User: The target is TsaE, a tRNA threonylcarbamoyladenosine biosynthesis protein from Gammaproteobacteria: MRINITELSKTEMLGRVIADYLTKFQGLAIFYLDGDLGTGKTTLVREILKSLGWSGAVKSPTFSIIEEYKLNDIDIFHSDLYRLNGENDFEMLGLEINEQTKGILFIEWPEKISKFNFGNEFFLKLSIVNKQRFIEFKSTSQEFLNCINRINIKDPI

The starting design is a 66-residue minibinder: MTKEERGAILREIKFDARKIIAEYLLLIAELQAEGSDEAKEAIPIAYEEIRVHRGKIKVAQRLERQ

The predicted pose of the binder on its target:
């Protein structure tokens, strides 16, 4: 499923829809954000965090590798693996990643790591075609895909 | 000290350690790209610093479970 998000208002709406889904979610949610530099990965994370209630700055983790947020009792991690070379570099950061932990993990440049097998995993592919921004979703959760699909019906691209 | 205050301190310890680990991971990537003999000699030293800071994270995690 593919959505045109060239306009910032589309990214803002998508952020709200994903945040609303996450308020009902139990356990660990893992978002793999695939896309080249400038495709809007960090902007989407910012809108999700804002909609979840984060009021502070949201910096790109490209230079810091990882940014951390605490919202109520939920830990949120946002990592960018672009500048890392080692297969185990992400693991060296010492994050608690298991199915019993309630949390959200956003990973930019996810091809640098092996995927986890025990979390709920959401694959988001961002691209630019003819100066327009697109996002494509893959998930085993039909509930998540239905939430995303409502954006296309109510506010077509 | 309250549970909330202790939890905040332990979280900050882990956050600070992860930032240092990230800096050394970036340094290792630069040293690998450089490839000089001096760079190759520095890489194990950088990995040792990572190991030290991972130890801090493990201690903080253990204390959080108490």
């Amino acid at each position: 499923m593919r959505i045109n998000i060239t306009e910032l208002s589309k990214t803002e709406m998508l952020g709200r829809v994903i945040a609303d889904y996450l308020t009902k979610f139990q356990g660990l949610a893992i978002f793999y954000l695939d896309g080249d530099l400038g495709t809007g990965k960090t902007t989407l994370v910012r809108e999700i965090l804002k909609s979840l209630g984060w009021s502070g700055a949201v910096k790109s983790p490209t230079f810091s590798i990882i940014e951390e947020y605490k919202l109520n009792d939920i830990d949120i991690f946002h990592s960018d693996l672009y500048r890392l070379n080692g297969e185990n570099d992400f693991e060296m950061l010492g994050l608690e990643i298991n199915e019993q932990t309630k949390g959200i993990l956003f990973i930019e440049w996810p091809e640098k790591i092996s995927k986890f097998n025990f979390g709920n995993e959401f694959f988001l592919k961002l691209s630019i075609v003819n100066k327009q921004r697109f996002i494509e979703f893959k998930s085993t959760s039909q509930e998540f895909l239905n939430c995303i699909n409502r954006i296309n019906i109510k506010d077509p691209i | 000290m309250t549970k909330e205050e202790r939890g905040a301190i332990l979280r900050e310890i882990k956050f600070d350690a992860r930032k240092i680990i990230a800096e050394y991971l970036l340094l290792i990537a630069e040293l690998q790209a450089e490839g000089s003999d001096e760079a190759k000699e520095a890489i194990p030293i950088a990995y040792e610093e990572i190991r030290v800071h991972r130890g801090k994270i493990k201690v903080a995690q253990r204390l959080e479970r108490q």

Where does it sit?

Reply: Its two helices meet a site made largely of loops. The target offers nonpolar I65, M92, L93 and L95, bordered by acidic E68, D89 and E96. Every structure and binding outcome here is a computed prediction, with no experimental measurement behind it.

User: Could R11V boost the binder's avidity for the target?

Reply: No, it is predicted to reduce binding. R11, on the binder's first helix, lies near the like-charged target K70. Valine removes that possible repulsion but finds no lasting partner, while binder I21 loses target M92 and binder Q61 loses its hydrogen bond to the target's G94 backbone. The starting design remains the running best.

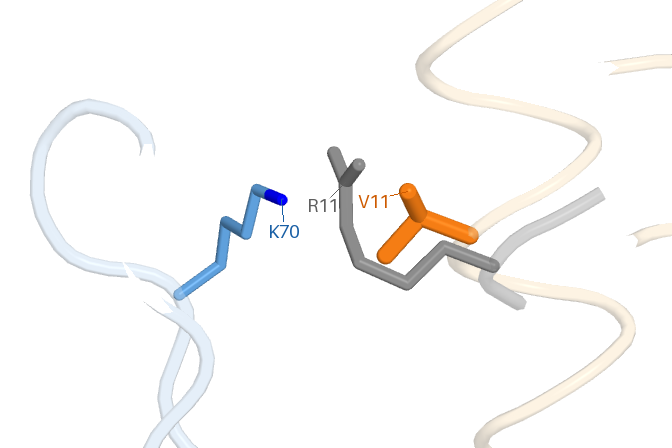
R11V beside target K70, with the old side chain gray, the new one orange and target residues blue. In every panel, a dashed line is a polar contact in that particular model; a bond that most other predictions lack is treated as absent in the text.

User: If we introduce K19E, should we expect the binder to improve?

Reply: No, expect a decline. On the first helix, K19 only grazes target S64 and E67, and glutamate makes no stable contact. The contacts explain little, though a negative charge may be unwelcome near target E67.

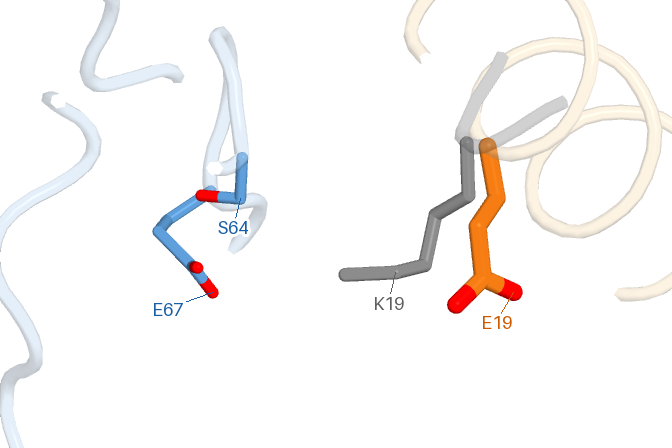
K19E with target S64 and E67.

User: After R18F/L25E, does the binder hold the target more or less avidly?

Reply: Far less avidly, the predictions suggest. Binder R18 normally forms a salt bridge with target E68, hydrogen-bonds to the backbone of L93 and G94, and lies against L93 and L95. Binder L25 rests on target D89 and L93. The mutant cannot be placed reliably. Losing arginine's network and bringing an acid toward target D89 could both hurt.

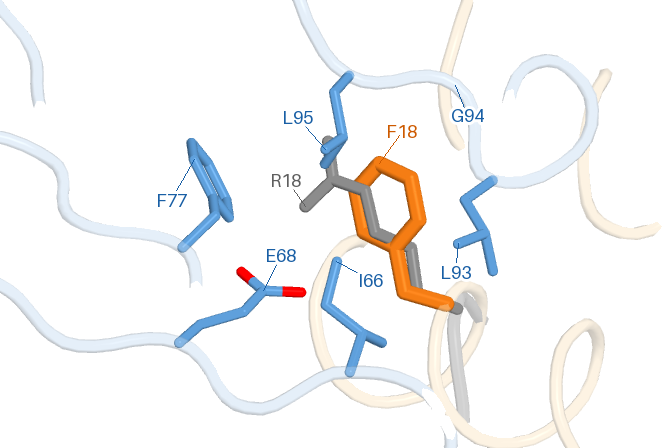
R18F laid onto the earlier pose, with target E68, L93, G94 and L95.

User: Could F15R/V59A strengthen binding?

Reply: Yes, a boost is predicted, and this mutant becomes the running best. Binder position 15 leans on target E68 before and after, and a positive side chain plausibly suits that acid better. Position 59, on the second helix, has no regular partner either way. Binder L25 also gains target M92, and binder Q61 moves its hydrogen bond from target G94 to E96. Neither swap can be credited alone.

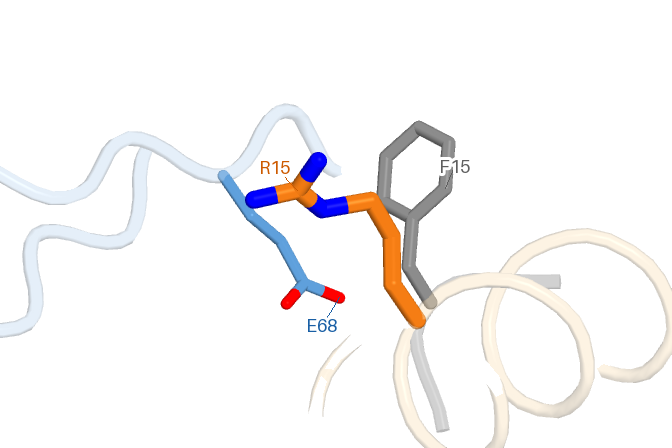
F15R with target E68.

User: If we add L26E, should we expect an improvement?

Reply: No, expect no meaningful change. Binder L26 nestles against target I65 and R83, whereas glutamate forms a salt bridge with R83. The binder shifts, pairing its E12 with target K59 but separating its K14 from target E96. Gains and losses may cancel, and the swap is not kept.

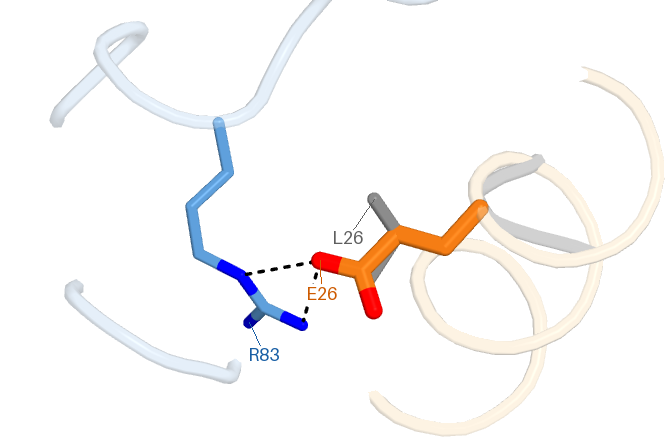
L26E with target R83, the old binder laid onto the new pose.

User: After R15L, is binding more or less avid?

Reply: Less avid, as modelled. Leucine still touches target E68, so the contacts alone do not explain it. Arginine's positive charge probably helps beside that acid, even without a salt bridge.

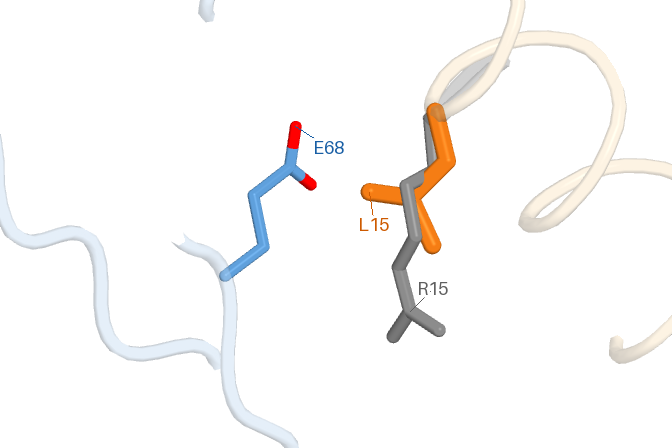
R15L with target E68.

User: Could R18F/Y47I boost avidity?

Reply: No, it is predicted to reduce binding sharply. Phenylalanine meets target I66 and L93 but cannot supply the salt bridge to E68 or the hydrogen bond to the L93 backbone. On the second helix, isoleucine loses tyrosine's contact with target M92, and the whole binder shifts. Both mutants containing R18F fare very poorly, which suggests that binder R18 matters, though neither isolates it.

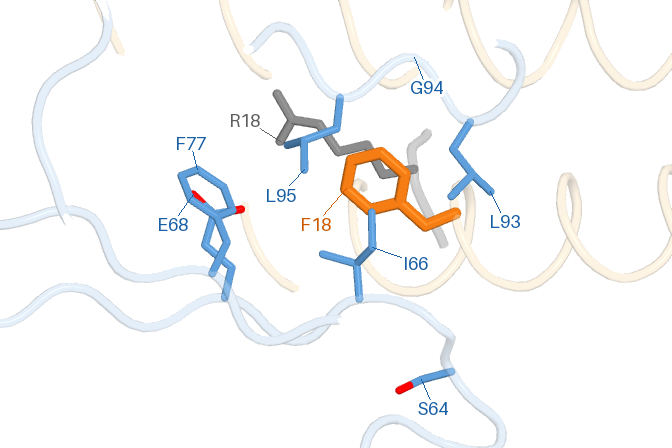
R18F with target I66, E68, L93 and their neighbours.

User: If we introduce R54N/I57K, should the binder improve?

Reply: No, expect a steep decline. On the second helix, R54 lies against target M92 and hydrogen-bonds to the backbone of E91 and M92; the shorter asparagine loses all of this. Lysine contacts target G94, which binder I57 only brushes, and binder R18 loses target L95. The cost could come from uncovering M92, placing a charge beside a nonpolar patch, or both.

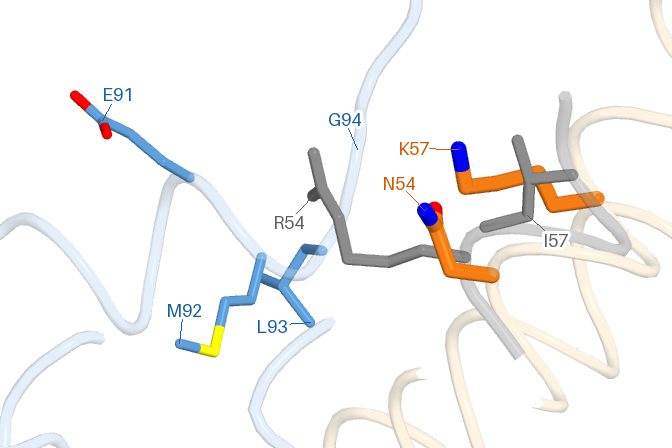
R54N/I57K with target E91, M92, L93 and G94.

User: After I21L/A29R, does it bind more or less avidly?

Reply: Less avidly, by prediction. Both swaps are on the first helix. Leucine keeps the contact with target L93. Where alanine merely skims target R83 and N85, arginine rests on N85 and forms a salt bridge with D89. Binder Q61 loses its hydrogen bond to target E96, but the contacts give no clear cause for the decline.

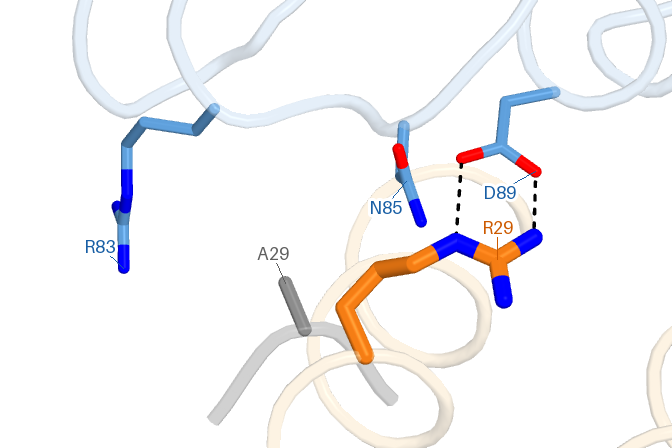
A29R with target R83, N85 and D89.

User: Could R54Q boost binding?

Reply: No, predicted binding stays level. Glutamine keeps the hydrogen bond to the target's M92 backbone but loses the one to E91, and binder positions 50 and 54 stop packing against M92. Arginine's charge therefore seems dispensable here.

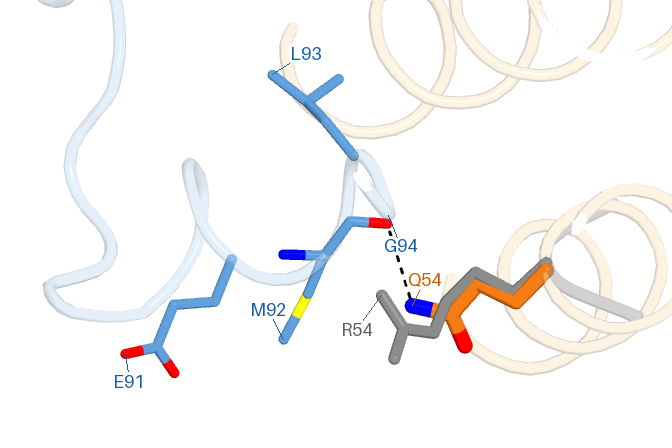
R54Q with target E91 through G94.

User: If we introduce K14R/A29N, should we expect a better binder?

Reply: No, expect much the same. Arginine loses the salt bridge between binder K14 and target E96, while asparagine adds hydrogen bonds to target N85 and the R83 backbone. Binder R18 and L25 also pick up target F77 and L84, respectively. These first-helix changes may offset each other, and the running best stands.

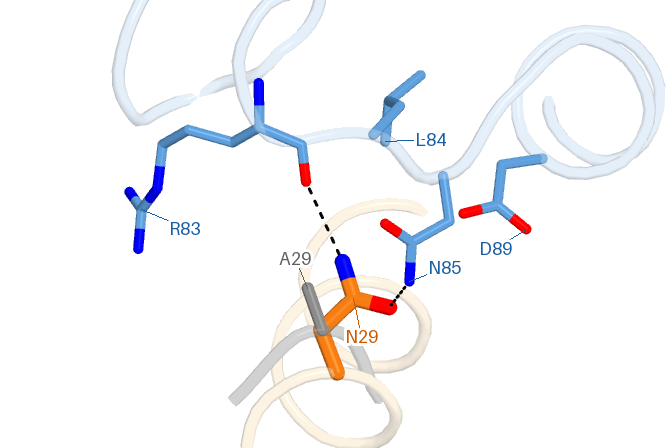
A29N with target R83, L84, N85 and D89.

User: After K14L, is the target bound more or less avidly?

Reply: Less avidly, it seems from the prediction. Leucine gives up the salt bridge to target E96 and scarcely reaches E68. Binder Q61 trades its hydrogen bond to target E96 for one to G94, and binder L25 loses target M92. A positive residue may suit this acidic neighbourhood better.

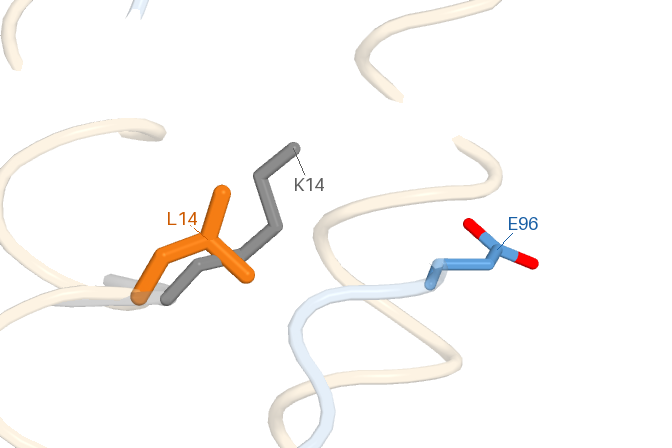
K14L with target E96.

User: Could L26W raise avidity?

Reply: No, weaker binding is expected. Tryptophan keeps target R83 but exchanges I65 for F63, while neighbouring binder L25 moves from target M92 to L84. The large ring may fit this surface less neatly than leucine.

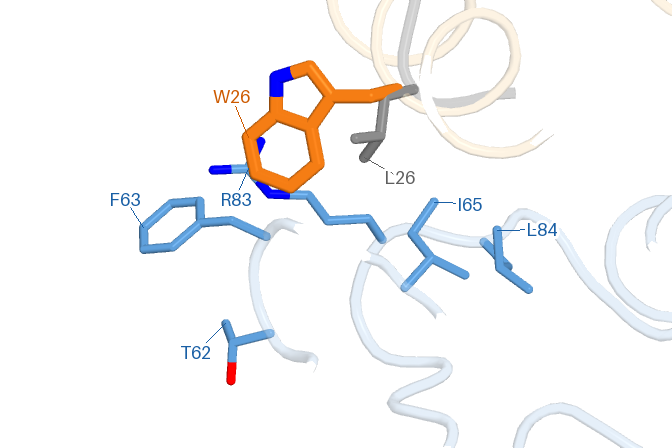
L26W with target F63, I65, R83 and L84.

User: If we introduce E64A, should we expect a gain?

Reply: No, expect no real difference. E64, near the end of the binder's second helix, sits close to the similarly negative target E96. Alanine removes that pairing and adds no contact, so any repulsion probably costs little.

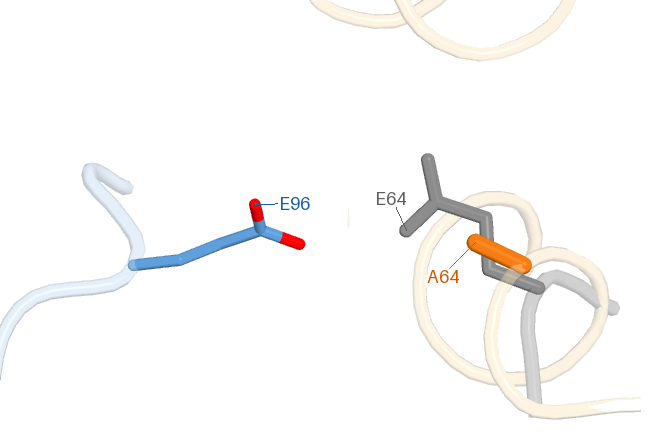
E64A with target E96.

User: After R54L, does the binder attach more or less avidly?

Reply: More avidly, the predictions indicate, so R54L joins F15R/V59A in the running best. Leucine gives up both backbone hydrogen bonds but stays against target M92, whose nonpolar side chain plausibly suits it. Binder Y47 gains a hydrogen bond to target D89, and binder I57 and Q61 engage target G94. The gain comes even though binder K14 and Q61 lose their polar bonds to target E96 and binder L25 leaves M92.

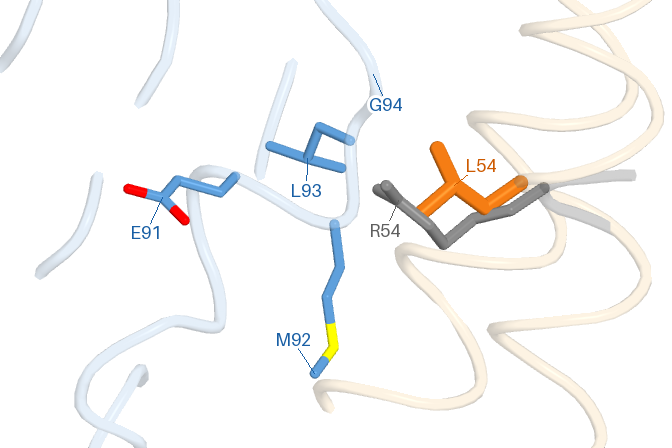
R54L with target E91 through G94.

User: Could I57Y boost avidity?

Reply: No, a large drop in binding is predicted. Binder I57 sits against target G94, and the tyrosine mutant has no dependable placement. A close approach to glycine's backbone may leave no room for a ring.

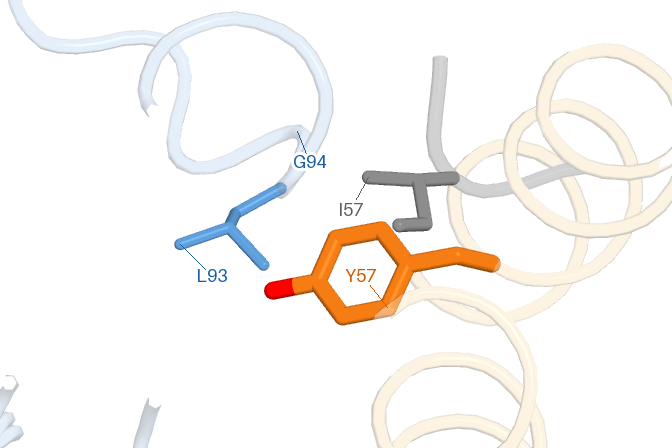
I57Y with target L93 and G94.

User: If we introduce I21Y/A29Q, should we expect improvement?

Reply: No, expect a severe decline. Binder I21 touches target M92 and L93, but tyrosine keeps only L93. Glutamine contacts target N85 and hydrogen-bonds to it. The binder moves, its R15 slipping from target E68 to E67 and its R18 no longer packing against target L93. Tyrosine's bulk may force that move, though the swaps are not separated.

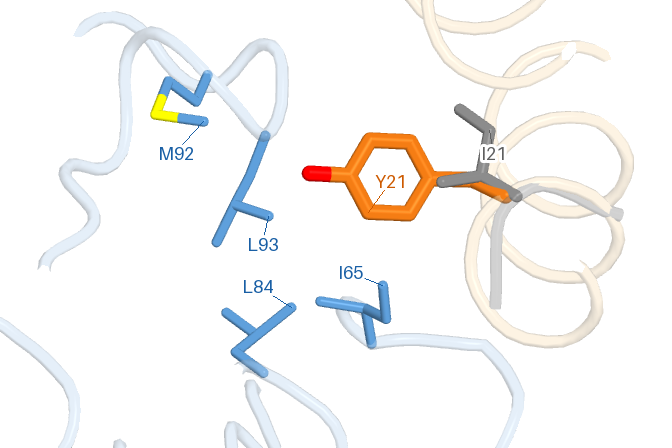
I21Y with target I65, L84, M92 and L93, the old binder laid onto the new pose.

User: After L25F/E30D, is binding more or less avid?

Reply: Less avid, as computed. Phenylalanine keeps leucine's contacts with target L84, D89 and L93 and adds I65 and M92, but binder L26 loses target R83. Binder position 30 stays off the target either way. The ring may crowd its neighbour, or aspartate may weaken the first helix.

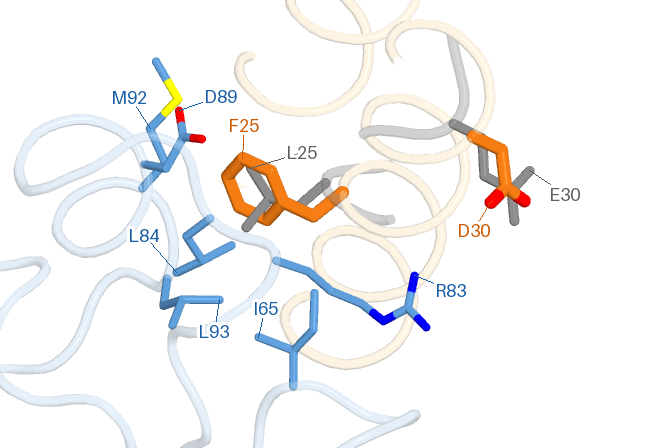
L25F/E30D with target I65, R83, L84, D89, M92 and L93.

User: Which design is best overall?

Reply: F15R/R54L/V59A, predicted to be far better than the start, with a confidently modelled interface: MTKEERGAILREIKRDARKIIAEYLLLIAELQAEGSDEAKEAIPIAYEEIRVHLGKIKAAQRLERQ

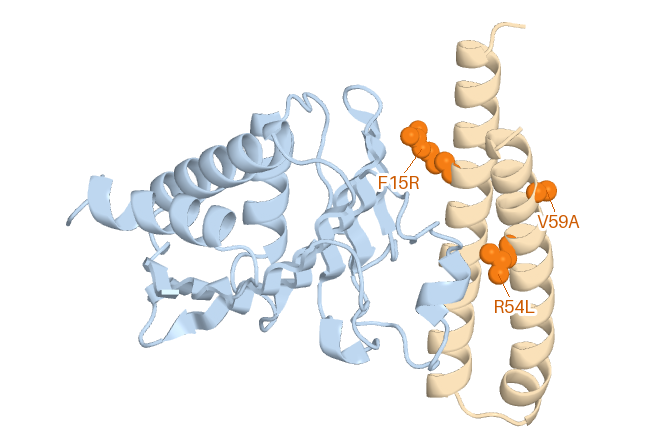
The final complex, with the target pale blue, the binder pale orange and side chains that differ from the start as orange spheres.

User: What does this target want from a binder?

Reply: The predictions favor a centre of modestly sized nonpolar side chains. Binder I21, L25, I50, L54 and I57 together cover target M92, L93 and G94, while binder A22 and L26 cover target I65. Binder Y47 both rests on target M92 and hydrogen-bonds to D89.

Beside that centre, they favor positive residues on the first helix: R15 and R18 facing target E68, with R18 also bonding to the target backbone, and probably a basic residue at 14. Binder Q32 and Q61 supply outlying hydrogen bonds to target N85 and G94, though neither is tested by a swap.

They disfavor larger aromatic rings at binder positions 26 and 57, and possibly rings at 18, 21 and 25, where the evidence comes from paired swaps. They also disfavor valine at 11, leucine at 14 or 15, and glutamate at 19. Mutants with extra polar bonds from 26 or 29 show no predicted gain, so a snug fit appears to count for more than added contacts.